The binder covers a patch of strands and loops on a NUDIX domain-containing protein from Streptosporangiaceae. The patch includes a loop bearing a proline, a phenylalanine and flanking aspartates, along with a nearby strand and the target's C-terminal tail. Nothing here comes from an assay: every structure and every effect on binding is a model's prediction.

Target sequence: MEADRAGHPRACRIDTHSTRRSAREAGQNTVGRLQPLSQLSTVLPFAALRQGRFSLSRRNLGHVRVNCIGAIILDPFDRILLVQRGHPPGMGLWSIPGGRLEPGETDAAGLRREVLEETGLHVEVGRLAGTVERPGPGGVTYVIRDYLATVTGGTPAAGDDAADVRWCAMDEVARLPLTEGLLDSLAGWGVLPR

Starting design, an 82-residue minibinder: AEFLKKLPPEERERFEKLLESQAEANRLVREWAEENGGSLTEDQREFAEYFRAKRVRGILYAKLNYGPEAGEELEKEFRRLE

Every mutation is in the binder, and each variant is built on and compared with the incumbent, the best design so far.

## Positions 58 and 64: alanine and glutamate

Binder Gly58 grazes target Pro76, while Leu64, also in helix 3, rests on target Val151, Thr152 and Gly153. Frankly, is p.Gly58Ala with p.Leu64Glu bad news for binding?

Yes, predicted binding suffers, and the starting design stays. The binder shifts, with Ala58 against target Pro76 and Glu64 retaining only target Gly153. A carboxylate may suit this uncharged stretch less well than leucine does, but the alanine could also be responsible.

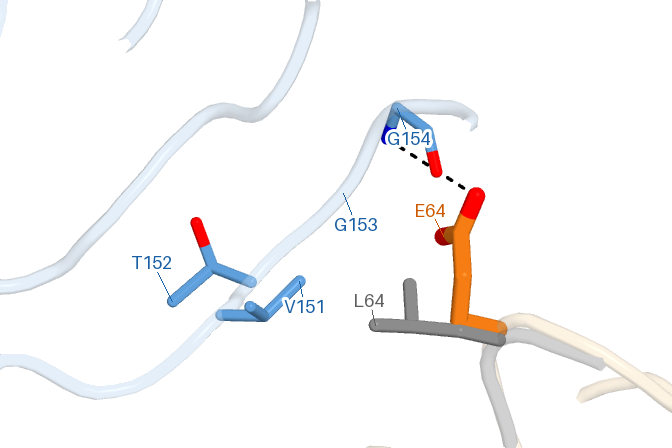
The p.Leu64Glu site, with the old side chain in gray, the new one in orange, and target Val151, Thr152, Gly153 and Gly154 in blue. Only one of the repeated predictions is pictured each time, with dashes for its possible hydrogen bonds; some don't hold up in repeat predictions, and the text doesn't count them.

## Position 18: tryptophan

Leu18, in binder helix 2, lies against target Pro76 and Phe77. Is the p.Leu18Trp variant a stronger binder than the incumbent?

No, it is predicted to be weaker and is dropped. Trp18 reaches the same target residues, but the binder moves, suggesting that the bulky indole fits only by disturbing the surrounding interface.

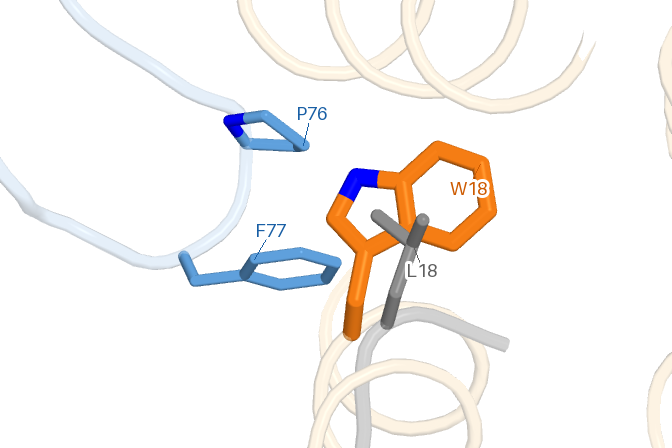
The p.Leu18Trp site beside target Pro76 and Phe77.

## Positions 58 and 64: phenylalanine and tyrosine

Binder Gly58 sits just within reach of target Pro76, and binder Leu64 covers the target strand from Val151 to Gly153. Does p.Gly58Phe with p.Leu64Tyr reduce affinity?

Yes, computed affinity falls sharply, and the incumbent stands. The variant cannot be placed reliably on the target, so its contacts are unknown. Crowding by either new ring is a plausible cause.

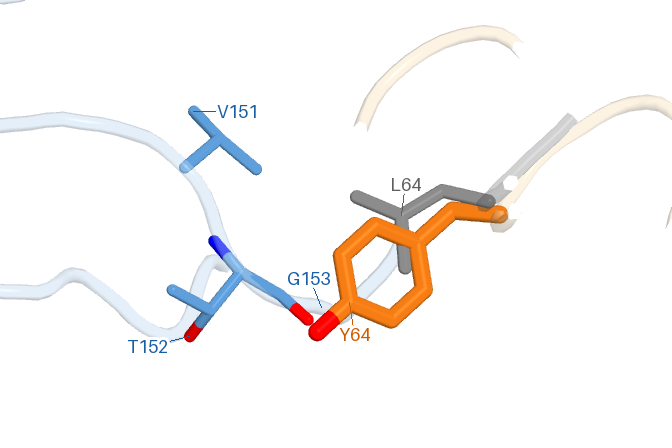
The p.Leu64Tyr site with target Val151, Thr152 and Gly153, the variant overlaid on the earlier design's pose.

## Position 50: asparagine

Tyr50, in binder helix 3, leans on target Pro193 and Arg194 and hydrogen-bonds to target Asp78 and the Arg194 backbone. If we introduce p.Tyr50Asn, should we expect the binder to improve?

No, expect no meaningful change, so tyrosine stays. The shorter Asn50 makes no lasting target contact, and the binder repositions. The contacts do not explain why this loss costs so little.

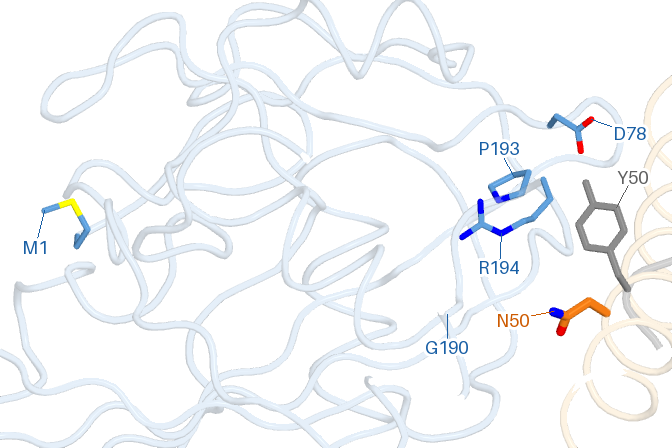
The p.Tyr50Asn site with target residues including Asp78, Pro193 and Arg194.

## Position 46: aspartate

Glu46, in binder helix 3, only brushes target Arg194. If p.Glu46Asp is the only difference from the incumbent, does binding remain the same?

No, it is predicted to increase, and this variant becomes the incumbent. Asp46 likewise only brushes target Arg194, so the contacts offer no explanation. Holding the negative charge on a shorter side chain might position it better near the arginine.

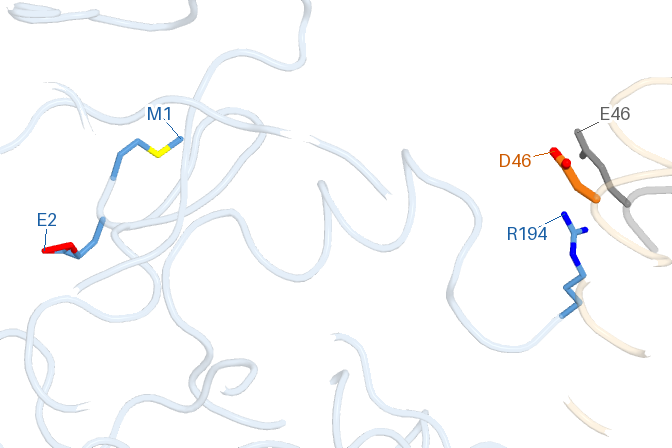
The p.Glu46Asp site with target Met1, Glu2 and Arg194.

## Position 27: glutamate

Arg27, in binder helix 2, has no stable contact with the target. Is the charge reversal p.Arg27Glu bad news for binding?

No, the prediction is neutral news, and the mutation is not kept. Glu27 also stays clear of the target, probably too far away for its charge to matter.

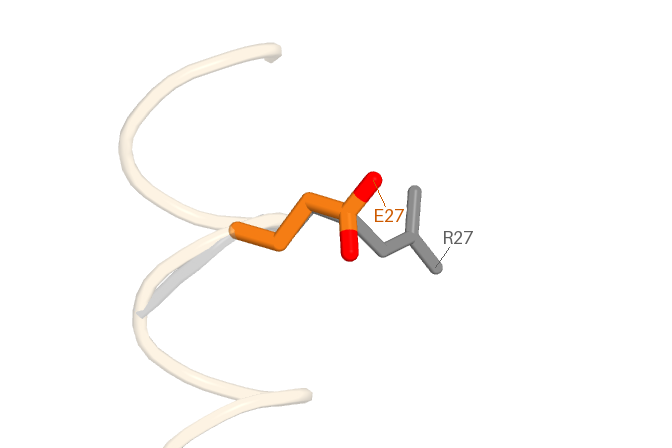
The p.Arg27Glu site, with the old binder overlaid on the new pose and no target residue close enough to draw.

## Positions 27 and 28: glutamates

Like Arg27, its binder neighbor Leu28 lies outside the interface. Does combining p.Arg27Glu and p.Leu28Glu make a stronger binder than the incumbent?

No, the two designs are predicted to be about equivalent, and the incumbent remains. Neither glutamate engages the target, which seems indifferent to extra negative charge on this part of helix 2.

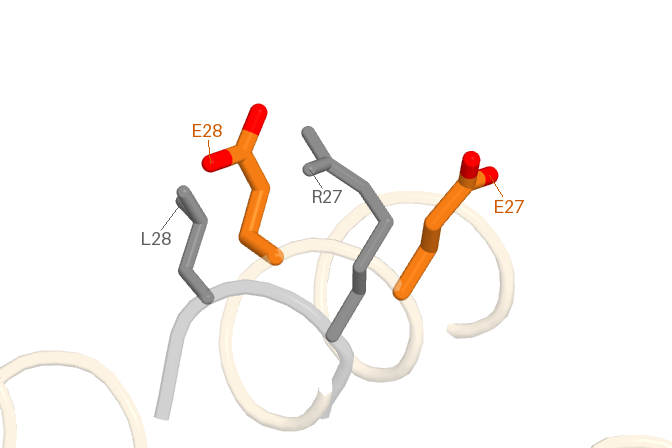
The p.Arg27Glu and p.Leu28Glu sites, with no target residue near enough to show.

## Position 43: glutamate

Asp43, early in binder helix 3, has no consistent target partner in the incumbent. Does p.Asp43Glu reduce the binder's affinity?

No, modelled affinity seems steady, and aspartate is retained. Glu43 finds no partner either, so the extra methylene probably changes little that the target can sense.

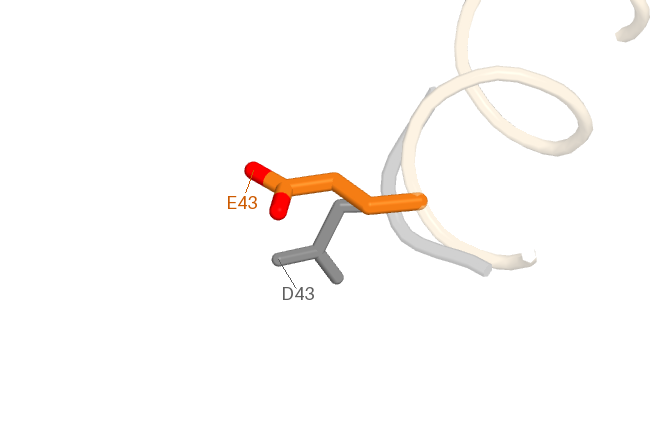
The p.Asp43Glu site, with no target residue within drawing range.

## Position 57: tyrosine

Arg57, in binder helix 3, lies along target Leu74, Asp75 and Pro76, hydrogen-bonding to the backbone of Leu74 and Asp75. Should we expect p.Arg57Tyr to improve the binder?

No, expect a steep decline, so arginine stays. Tyr57 touches target Pro76 and Thr150 and hydrogen-bonds to Thr150, but the bonds to the Leu74 and Asp75 backbone disappear. Binder Tyr50 also loses its packing against target Arg194, as does binder Lys54 against target Pro76. Arginine's flexible chain and guanidinium group suit backbone carbonyls, and a rigid phenol probably cannot seat the helix in the same way.

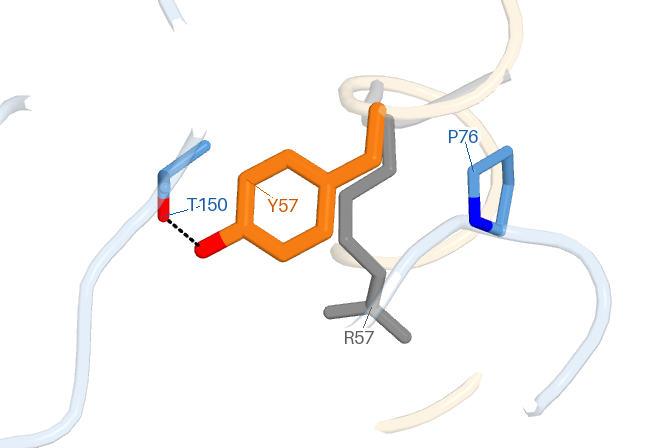
The p.Arg57Tyr site with target Pro76 and Thr150, the old binder overlaid on the new pose.

## Positions 14 and 64: tyrosine and phenylalanine

Arg14, in binder helix 2, rests on target Phe77 near the like charge of target Arg79, while binder Leu64 meets the target strand around Thr152. If p.Arg14Tyr and p.Leu64Phe are the only differences from the incumbent, does binding remain the same?

No, predicted binding decreases greatly, and both mutations are discarded. No trustworthy bound arrangement emerges. An aromatic ring at position 64 again accompanies a large loss, hinting at limited room by the strand, though Tyr14 may contribute.

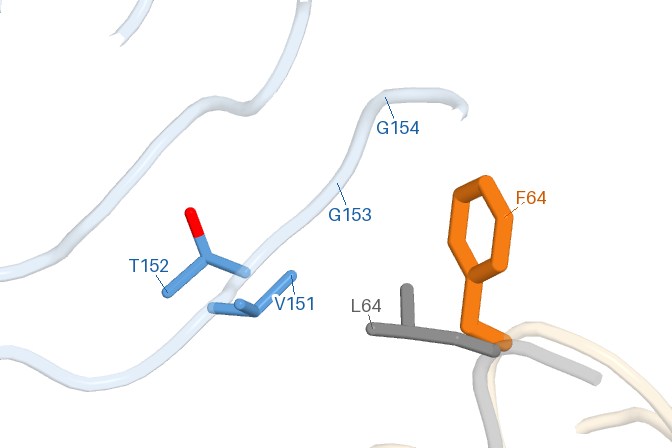
The p.Leu64Phe site with target Val151, Thr152, Gly153 and Gly154, the variant overlaid on the earlier design's pose.

## Position 18: lysine

Binder Leu18 makes nonpolar contact with target Pro76 and Phe77. Plainly put, is p.Leu18Lys bad news for binding?

Yes, predicted binding suffers badly, and leucine stays. Where this variant sits is uncertain. Burying lysine's charge against these nonpolar rings would probably be costly, and together with the tryptophan result this suggests that both size and polarity matter here.

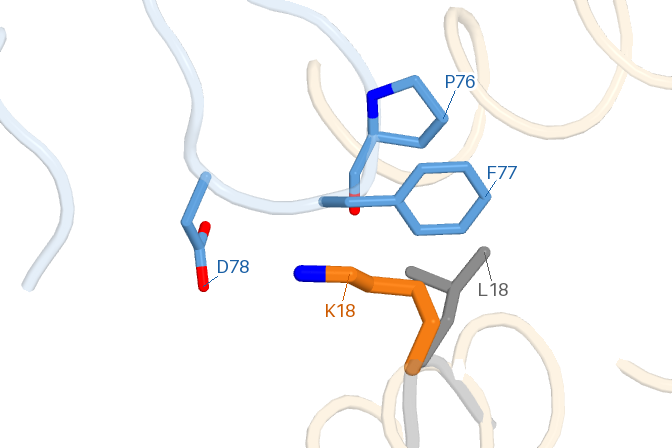
The p.Leu18Lys site with target Pro76, Phe77 and Asp78, the variant overlaid on the earlier design's pose.

## Positions 51 and 54: histidine and arginine

In binder helix 3, Phe51 has no persistent target contact, while Lys54 presses on target Pro76 and forms a salt bridge with target Asp78. Is the variant with p.Phe51His and p.Lys54Arg a stronger binder than the incumbent?

Yes, it is predicted to be stronger, and both mutations join Asp46 in the new incumbent. Arg54 keeps lysine's contacts, and His51 lightly touches target Arg194. Elsewhere, binder Asp43 gains a salt bridge to target Arg194, and binder Tyr50 now reaches target Leu192. Arginine's broader charged group may pair better with the aspartate, or histidine may help the target's tail settle, but neither mutation is tested alone.

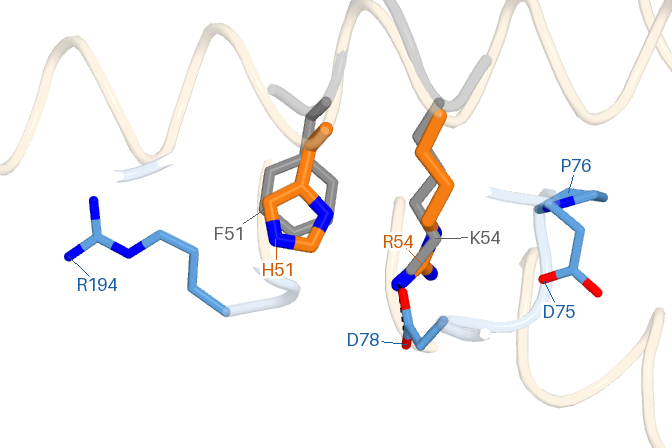
The p.Lys54Arg and p.Phe51His sites with target Asp75, Pro76, Asp78 and Arg194.

## Positions 15 and 18: arginine and methionine

In binder helix 2, Phe15 lies against target Phe77, and Leu18 against target Pro76 and Phe77. Does p.Phe15Arg with p.Leu18Met reduce affinity?

Yes, computed affinity drops steeply, and neither mutation is kept. The model gives no dependable placement from which to read contacts. A charge replacing an aromatic ring could disrupt the nonpolar cluster around target Phe77, although methionine's share of the loss is unknown.

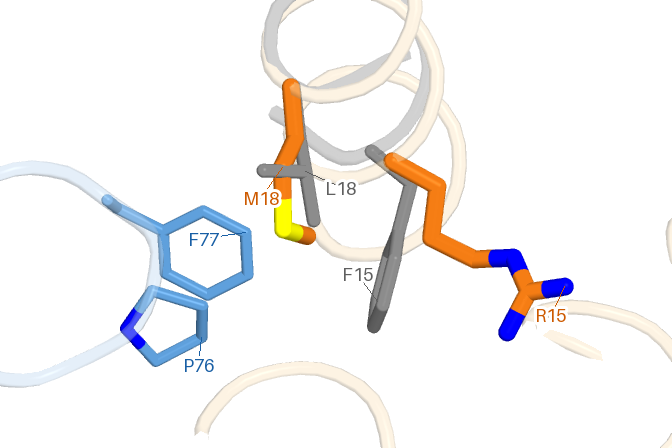
The p.Leu18Met and p.Phe15Arg sites with target Pro76 and Phe77, the variant overlaid on the earlier design's pose.

## Position 43: tryptophan

Binder Asp43 now engages target Arg194 through a salt bridge and a backbone hydrogen bond. If we introduce p.Asp43Trp, should we expect an improvement?

No, expect essentially no change, and the incumbent holds. Trp43 lies against target Arg194 without those polar bonds. The new packing may compensate, or the salt bridge may be worth little to begin with.

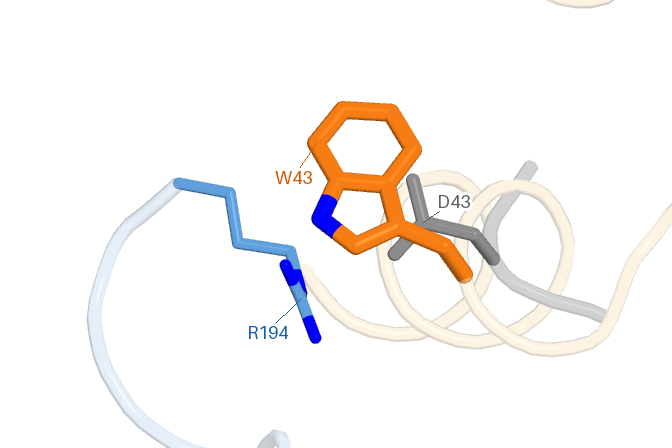
The p.Asp43Trp site beside target Arg194.

## Position 43: glutamate in a new setting

Binder Asp43 is paired with target Arg194, a partner it lacks in the earlier glutamate comparison. If p.Asp43Glu is the only difference from the present incumbent, does binding remain the same?

Yes, it is predicted to stay about the same, and aspartate remains. The binder shifts, leaving Glu43 without a steady partner. Along with the tryptophan result, this suggests that the salt bridge adds little, perhaps because the target's terminal residue is mobile and exposed to water.

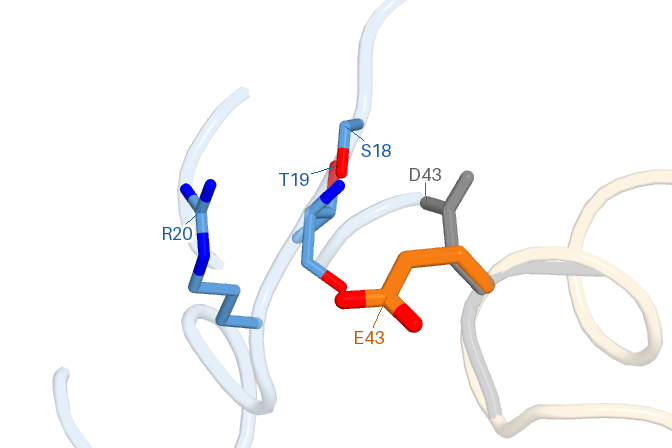
The p.Asp43Glu site with target Ser18, Thr19 and Arg20, the old binder overlaid on the new pose.

## Position 14: methionine

Binder Arg14 touches target Phe77 while holding its positive charge close to target Arg79. Honestly, is p.Arg14Met bad news for binding?

No, the predicted effect is neutral, and arginine stays. Met14 preserves the contact with target Phe77 and removes the pairing of like charges. That repulsion is probably mild, and either long side chain seems able to supply the packing.

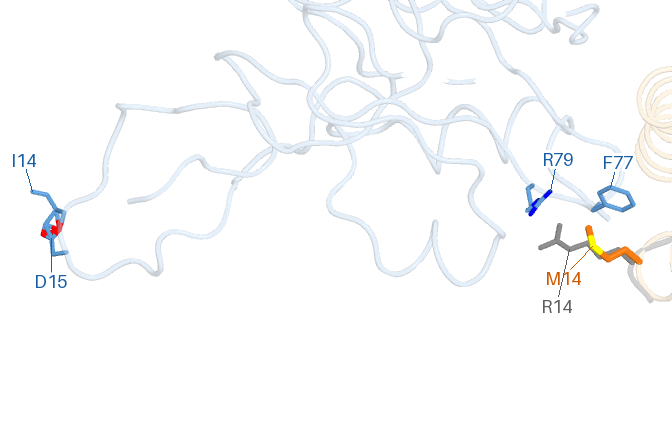
The p.Arg14Met site with target Ile14, Asp15, Phe77 and Arg79.

## The resulting design

The best design overall carries p.Glu46Asp, p.Phe51His and p.Lys54Arg. It is predicted to bind far better than the starting design, and its interface is modelled with confidence.

Final sequence: AEFLKKLPPEERERFEKLLESQAEANRLVREWAEENGGSLTEDQRDFAEYHRARRVRGILYAKLNYGPEAGEELEKEFRRLE

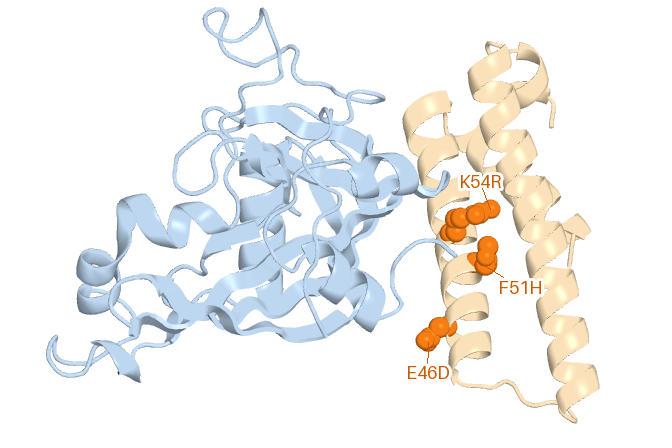
The whole final complex, with the target in pale blue, the binder in pale orange and the side chains that differ from the start as orange spheres.

## What does this target want from a binder?

The predictions favor a close nonpolar fit around target Pro76 and Phe77, supplied by binder Phe15, Leu18 and Tyr61. At position 18, leucine is preferred to bulky tryptophan and especially to charged lysine. The case for Phe15 rests on a paired mutation, and that for Tyr61 on contacts alone. Binder position 14 accepts arginine or methionine.

They also favor arginine at binder position 57, bonding to the target backbone at Asp75, and a positive side chain at binder position 54 facing target Asp78. Arg54 is favored in combination with His51, and aspartate is preferred to glutamate at position 46. Binder Asp43, Phe47 and Tyr50 meet the target's tail, but the replacements tried at 43 and 50 change little, as do those away from the interface at 27 and 28.

Finally, the predictions argue against tyrosine at binder position 57 and, less certainly because these mutations come in pairs, against enlarging Gly58 or putting an acidic or aromatic residue in place of Leu64, which rests on target Thr152.